The target is integrin alpha-8 from Trichonephila clavata, possibly a single domain of it.

Target sequence: MVLVRKWSSSRGFEFWLLVGAPKAQTEQPGVEQGGAVYRCSIDSPNMCQMIPFDTSGPGQINLRGKKENMDDKSHQWFGATVHSSGENGAIVACAPRYVSYSSNLKRRDPVGTCWVVRGTFQNFQEYAPCRTGKLFSKFFIP

Starting minibinder sequence: HKKKKLSKKEKRKAEIKKLKKQIKSVKKLIKTVKKLGDDAYYHVFPRDKGGPEMGISANLSEKEAIKFLKRLKKFKKKELKKAKKLQ

Co-folded model of the target and the binder:
């Protein structure tokens, strides 16, 4: 339960309600129910808008004239977790069931991935520290 | 400095209009959260320093999000009443 201690002294409280919808269908090609995060405001005329963290389909490689997926974003549960660091700070949203394929495409690695944006909602960056099997790389987000 | 000094009455009228719009929007947002049901998670991202005291980074359930929005609506209604009384 969210406890609100005091509102009366904070006349200018502004916020986004971030809505993580891990089963949402998006316009990402080749992705079924990959999930989305929306931002909602009581002061915006459209109220809720999808945050375009990732708009792409699965990564692909050509193997002997056939495109093969290098990852699987379907049912990845993007938006199942959302974190932020204070006013206009970073927003991190993760897909805990995201799958990366091994280099020979025979093994499915359920490594998860995260995406980061600052409060300006510009310059989205992916951080998938376990996709290569290495920890504490420059891609790790604390 | 401002280009035009608003009277106390004009400032109060503008505040009332803003509060009415905000209350309408909170009502719509409650309806949206109810339509999404238990398949969604919610997080309050403050845009200023005046936010409520609550767990930062904590996801809210549907029920917790609705409770937050209902408390926000109640607060805005109190502010609307106060602004109308000074009119």
């Amino acid at each position: 339960m969210v406890l609100v201690r005091k509102w009366s002294s904070s006349r200018g409280f502004e916020f986004w309600l971030l809505v993580g919808a891990p089963k949402a269908q998006t316009e990402q090609p080749g992705v079924e129910q990959g999930g989305a995060v929306y931002r909602c405001s009581i002061d915006s005329p459209n109220m809720c808008q999808m945050i375009p963290f990732d708009t792409s389909g699965p990564g692909q490689i050509n193997l002997r004239g056939k495109k093969e997926n290098m990852d699987d974003k379907s049912h990845q549960w993007f938006g199942a977790t959302v974190h932020s660091s204070g006013e206009n700070g970073a927003i991190v949203a993760c897909a805990p069931r995201y799958v990366s394929y091994s280099s020979n495409l025979k093994r499915r690695d359920p490594v998860g991935t995260c995406w980061v944006v600052r409060g300006t909602f510009q310059n989205f960056q992916e951080y998938a520290p376990c996709r290569t099997g290495k920890l504490f790389s420059k891609f790790f987000i604390p | 400095h401002k280009k035009k000094k608003l009277s106390k009455k004009e400032k109060r009228k503008a505040e009332i209009k803003k509060l009415k719009k905000q209350i309408k929007s909170v009502k719509k947002l409650i309806k949206t959260v109810k339509k999404l049901g238990d398949d969604a998670y919610y997080h309050v991202f403050p845009r200023d320093k005046g936010g409520p005291e609550m767990g930062i980074s904590a996801n809210l359930s549907e029920k917790e999000a609705i409770k937050f929005l209902k408390r926000l609506k109640k607060f805005k209604k109190k502010e609307l009443k106060k602004a109308k009384k000074l009119q």

All structures and binding outcomes here come from computation, not measurement.

## Design 1

What happens if the binder changes leucine 29 to phenylalanine in its first helix and aspartate 48 to phenylalanine in a loop?

Result: The pair is predicted to destabilize the complex greatly. Leu29 packs against target Leu17 and Cys40, whereas the ring leaves Leu17 for Ser41, Ile42 and Met47, perhaps too bulky for its old site. Position 48 remains peripheral. Either edit could be responsible.

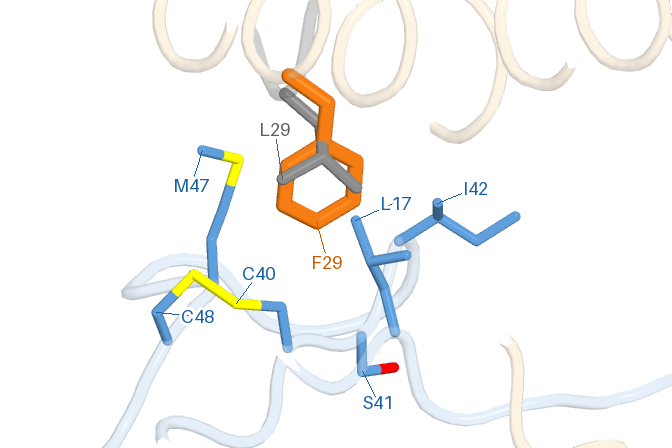
Leucine 29 to phenylalanine near target Leu17, Cys40 and Ile42, with the old side chain gray, the new orange and target residues blue. In every panel, a dashed line is a polar contact in that particular model; the text counts only contacts that most of the models share.

## Design 2

How does phenylalanine 75 to glutamate, in the binder's second helix, fare?

Result: Affinity is expected to fall. Phe75 rests against target Trp7 and Ser8, while glutamate finds no lasting partner. A charged group probably substitutes poorly for aromatic packing.

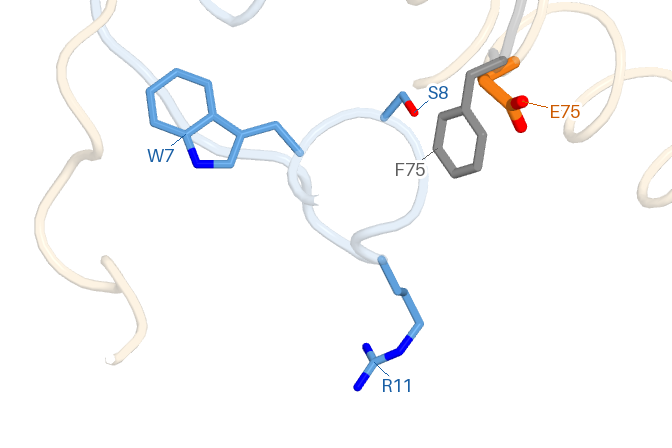
Phenylalanine 75 to glutamate, with target Trp7 and Ser8.

## Design 3

What about tyrosine 41 to phenylalanine, in the binder's first strand?

Result: Predicted stability hardly changes. Both rings touch target Pro22 and Ala80, and the backbone still pairs with target Gly20, so the hydroxyl seems dispensable.

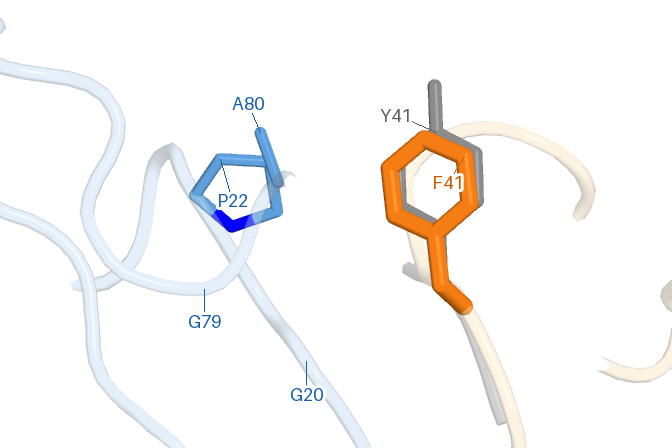
Tyrosine 41 to phenylalanine, with target Gly20, Pro22 and Ala80.

## Design 4

What if that strand takes tyrosine 41 to threonine and phenylalanine 45 to glutamine?

Result: Together they are predicted to stabilize the complex, giving a new running best. Thr41 gives up target Pro22 but hydrogen-bonds to the backbone of target Gly20 and Gly79. Gln45 keeps packing on target Trp16, Ser84 and Ile91 while bonding to the Gly86 and Gly89 backbone. Polar side chains may suit these backbone-lined sites, though neither edit is tested alone.

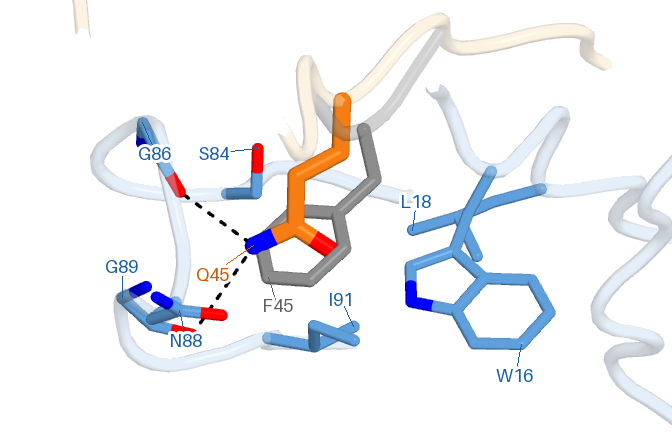
Phenylalanine 45 to glutamine, with target Trp16, Gly86 and Gly89.

## Design 5

What follows from the binder edits aspartate 48 to glutamate and, in the second helix, lysine 76 to arginine?

Result: They are expected to reduce affinity. Glu48 touches target Phe13, and Arg76, unlike the lysine, forms a salt bridge with target Asp43. But the binder shifts, pulling its Gln22, Ser25 and Val26 off target Ile42, a loss that may outweigh the gains.

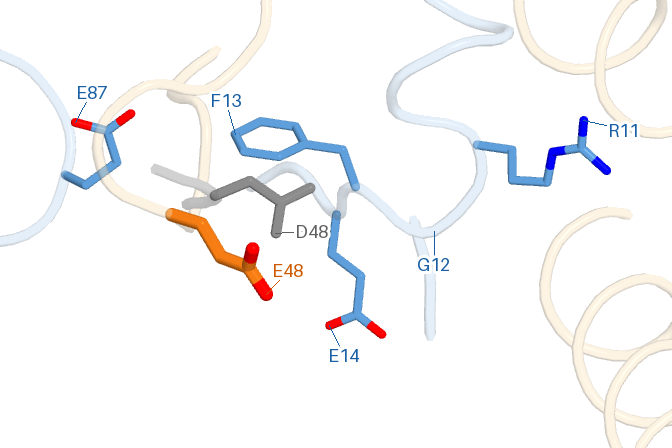
Aspartate 48 to glutamate, with target Phe13 and Glu14.

## Design 6

What does histidine 43 to alanine do in the binder's first strand?

Result: The edit is predicted to stabilize the complex and joins the running best. Alanine gives up histidine's contacts with target His83 and Ser84, but keeps backbone pairing with target Leu18 and packing on Leu18 and Val82. A small side chain may let the strand settle more comfortably.

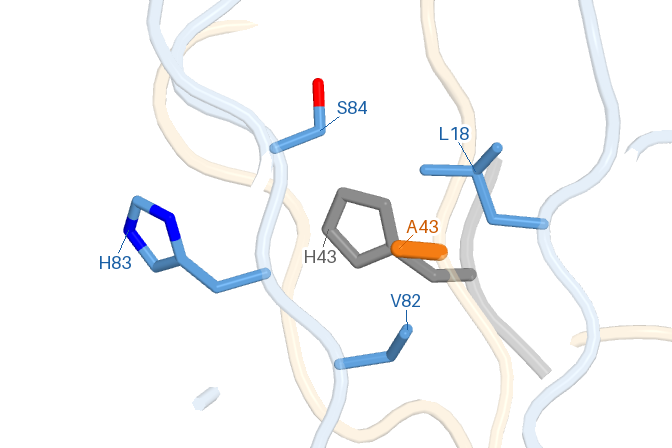
Histidine 43 to alanine, with target Leu18, Val82 and Ser84.

## Design 7

How does the binder respond to leucine 60 to isoleucine in a loop, plus leucine 69 to isoleucine in the second helix?

Result: Reduced affinity is expected. Position 60 moves from target Leu3 to Met1 and Val2, while position 69 still only grazes target Leu17. Binder Gln45 also leaves target Trp16. Branching near the backbone may disturb packing, at either position.

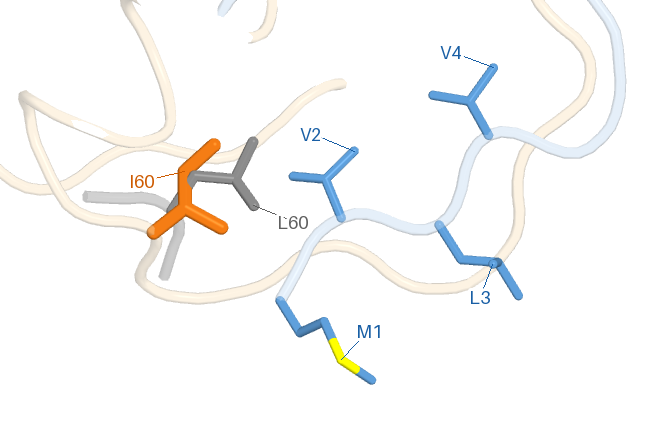
Leucine 60 to isoleucine, with target Met1, Val2 and Leu3.

## Design 8

And arginine 71 to histidine with glutamate 79 to phenylalanine, both in the binder's second helix?

Result: Expected affinity stays about level. His71 packs on target Trp7, which arginine only brushed, and Phe79 reaches target Ser10 and Arg11, where glutamate had no stable contact. The added contacts bring no evident benefit.

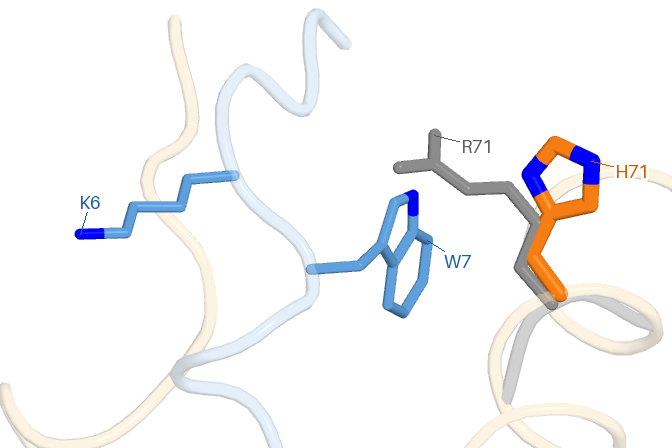
Arginine 71 to histidine, with target Lys6 and Trp7.

## Design 9

What comes of arginine 47 to lysine, in the loop after the binder's first strand?

Result: The complex is predicted to be about as stable. Lysine preserves backbone pairing with target Glu14 and packing along Glu14, Phe15 and Trp16, adding a hydrogen bond to target Ser41. Either long, positive side chain appears to serve.

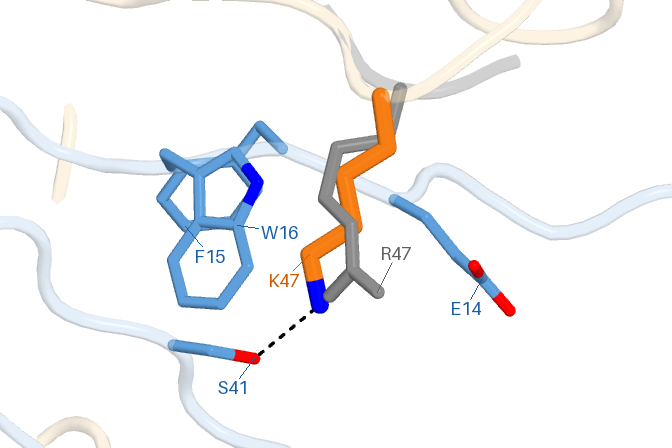
Arginine 47 to lysine, with target Glu14, Trp16 and Ser41.

## Design 10

Next door in the binder, what does aspartate 48 to asparagine do?

Result: This edit is expected to enhance affinity and enters the running best. Asp48 bonds to the backbone of target Glu14 but sits near its negative charge. Asparagine keeps that bond, adds one to the target Gly12 backbone and packs on Phe13. Removing repulsion while keeping a short polar group is the likely explanation.

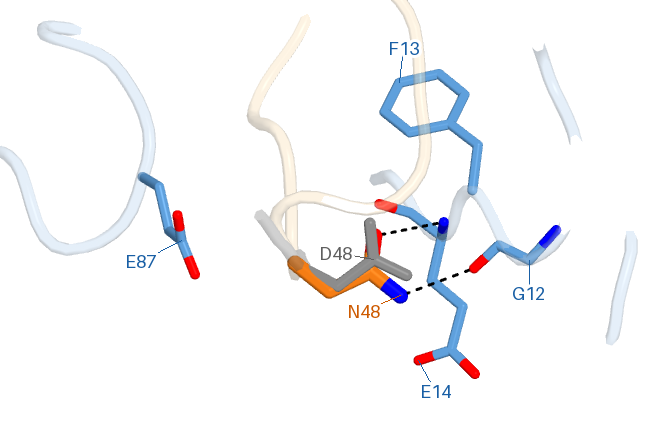
Aspartate 48 to asparagine, with target Gly12, Phe13 and Glu14.

## Design 11

How about leucine 36 to isoleucine, in the binder's first helix?

Result: No real change in stability is predicted. Both side chains merely skim target Val19.

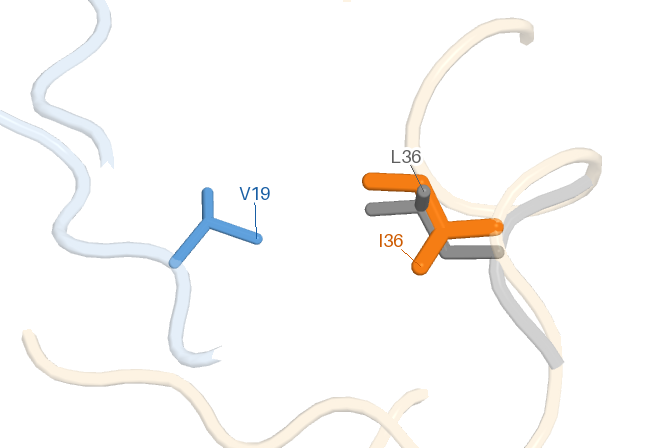
Leucine 36 to isoleucine, with target Val19.

## Design 12

What happens with alanine 58 to tryptophan, in the binder's second strand?

Result: Affinity is expected to hold steady. Tryptophan retains backbone pairing with target Met1 and contact with His83, and now packs on Met1 too. The site seems to accept bulk without rewarding it.

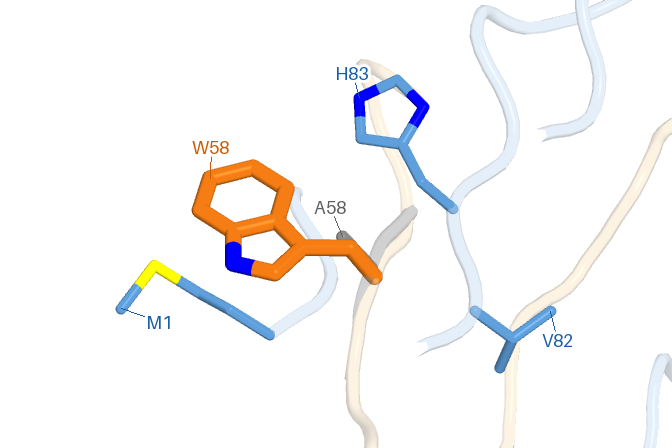
Alanine 58 to tryptophan, with target Met1 and His83.

## Design 13

What if the binder combines alanine 43 to asparagine with leucine 69 to valine?

Result: The combination is predicted to destabilize the complex severely. Asn43 trades target Val82 for His83 and a hydrogen bond to Ser84, and Val69 loses leucine's faint contact with target Leu17. Binder Thr41, Val44 and Gln45 also lose contacts. A larger polar residue at 43 may unsettle the strand, echoing histidine, but Val69 could contribute.

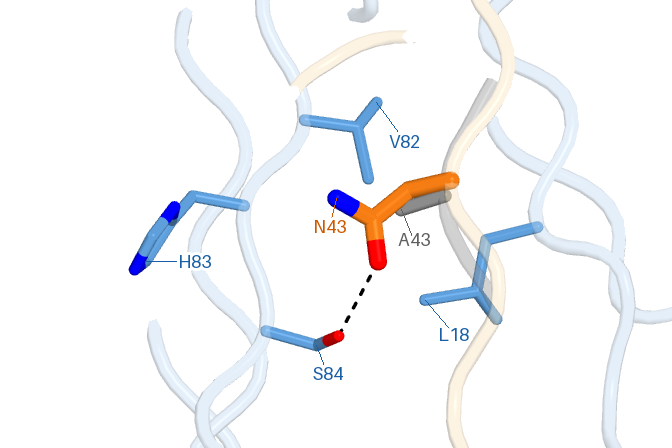
Alanine 43 to asparagine, with target Leu18, Val82 and Ser84.

## Design 14

How do the binder loop edits aspartate 39 to tyrosine and asparagine 48 to isoleucine fare?

Result: The model expects them to reduce affinity. Tyr39 still touches target Lys23 but forfeits the salt bridge. Ile48 loses asparagine's hydrogen bonds to the backbone of target Gly12 and Glu14. Either polar loss could matter.

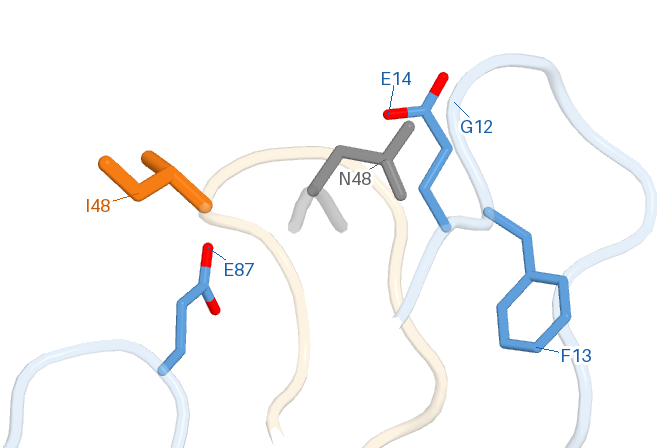
Asparagine 48 to isoleucine, with target Gly12 and Glu14.

## Design 15

What about lysine 28 to arginine, in the binder's first helix?

Result: Predicted stability is essentially unchanged. Both residues lie against target Met47 and carry the same charge.

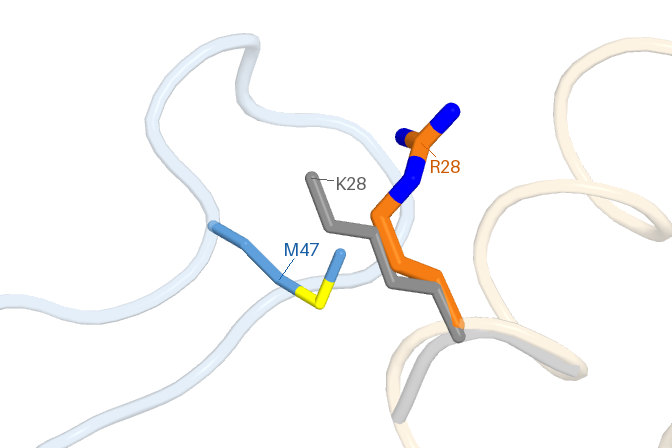
Lysine 28 to arginine, with target Met47.

## Design 16

What does the binder edit lysine 76 to asparagine do?

Result: It leaves expected affinity much the same. Asparagine drops lysine's hydrogen bond to the target Ser10 backbone and only brushes target Ile42, suggesting that bond contributes little.

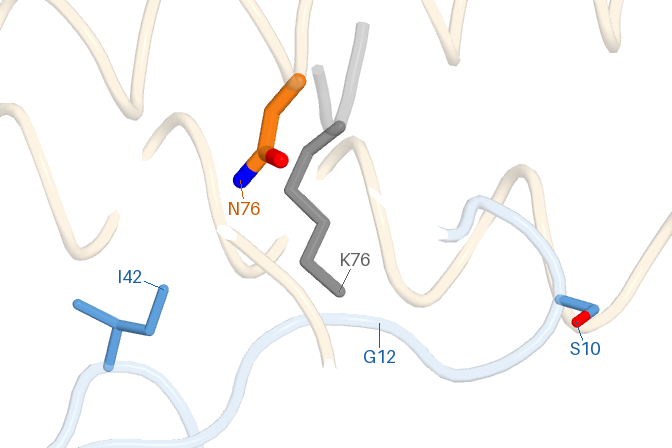
Lysine 76 to asparagine, with target Ser10 and Ile42.

## Design 17

What follows from leucine 36 to threonine and arginine 71 to methionine, one in each binder helix?

Result: The pair is predicted to leave stability about where it was. Thr36 remains marginal near target Val19, and methionine packs on target Trp7, as arginine does in the running best.

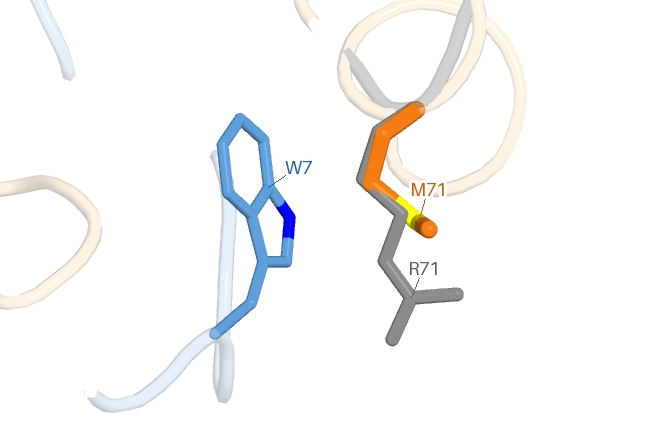
Arginine 71 to methionine, with target Trp7.

## What the target wants

The overall best is design 10, carrying tyrosine 41 to threonine, histidine 43 to alanine, phenylalanine 45 to glutamine and aspartate 48 to asparagine. Its predicted affinity far exceeds the start's, and its interface is modelled with confidence.

Final sequence: HKKKKLSKKEKRKAEIKKLKKQIKSVKKLIKTVKKLGDDATYAVQPRNKGGPEMGISANLSEKEAIKFLKRLKKFKKKELKKAKKLQ

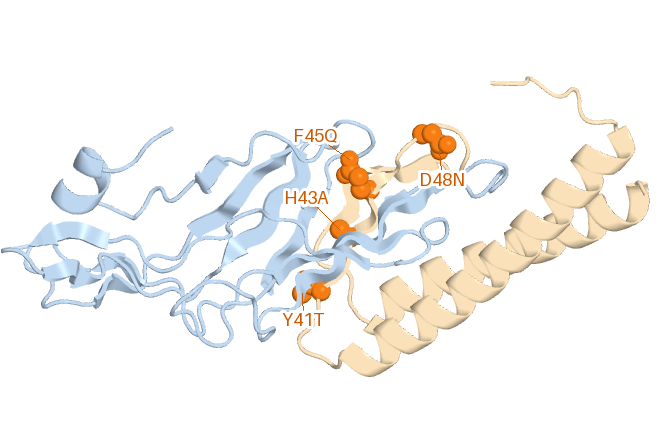
The final complex, with the target pale blue, the binder pale orange and side chains that differ from the start as orange spheres.

The predictions favor a binder whose positions 41, 43, 45 and 47 pair by backbone with target Gly20, Leu18, Trp16 and Glu14, with a second strand running along target Met1 to Lys6. They favor a small nonpolar side chain at binder position 43, a short neutral hydrogen bonder at 48, and, as a pair, threonine and glutamine at 41 and 45.

On the binder's helices, they favor keeping Phe75 against target Trp7 and the packing of Gln22, Ser25 and Val26 on target Ile42. Binder Leu29, Asp39, Leu60 and Leu69 also seem worth keeping, although each is changed only alongside another edit. Binder positions 28, 36, 58 and 71 tolerate the replacements tried.

The predictions argue against a negative charge beside target Glu14, glutamate at binder position 75 and, less certainly, hydrophobic side chains at 48 or larger polar ones at 43. Extra contacts alone do not reliably enhance predicted affinity.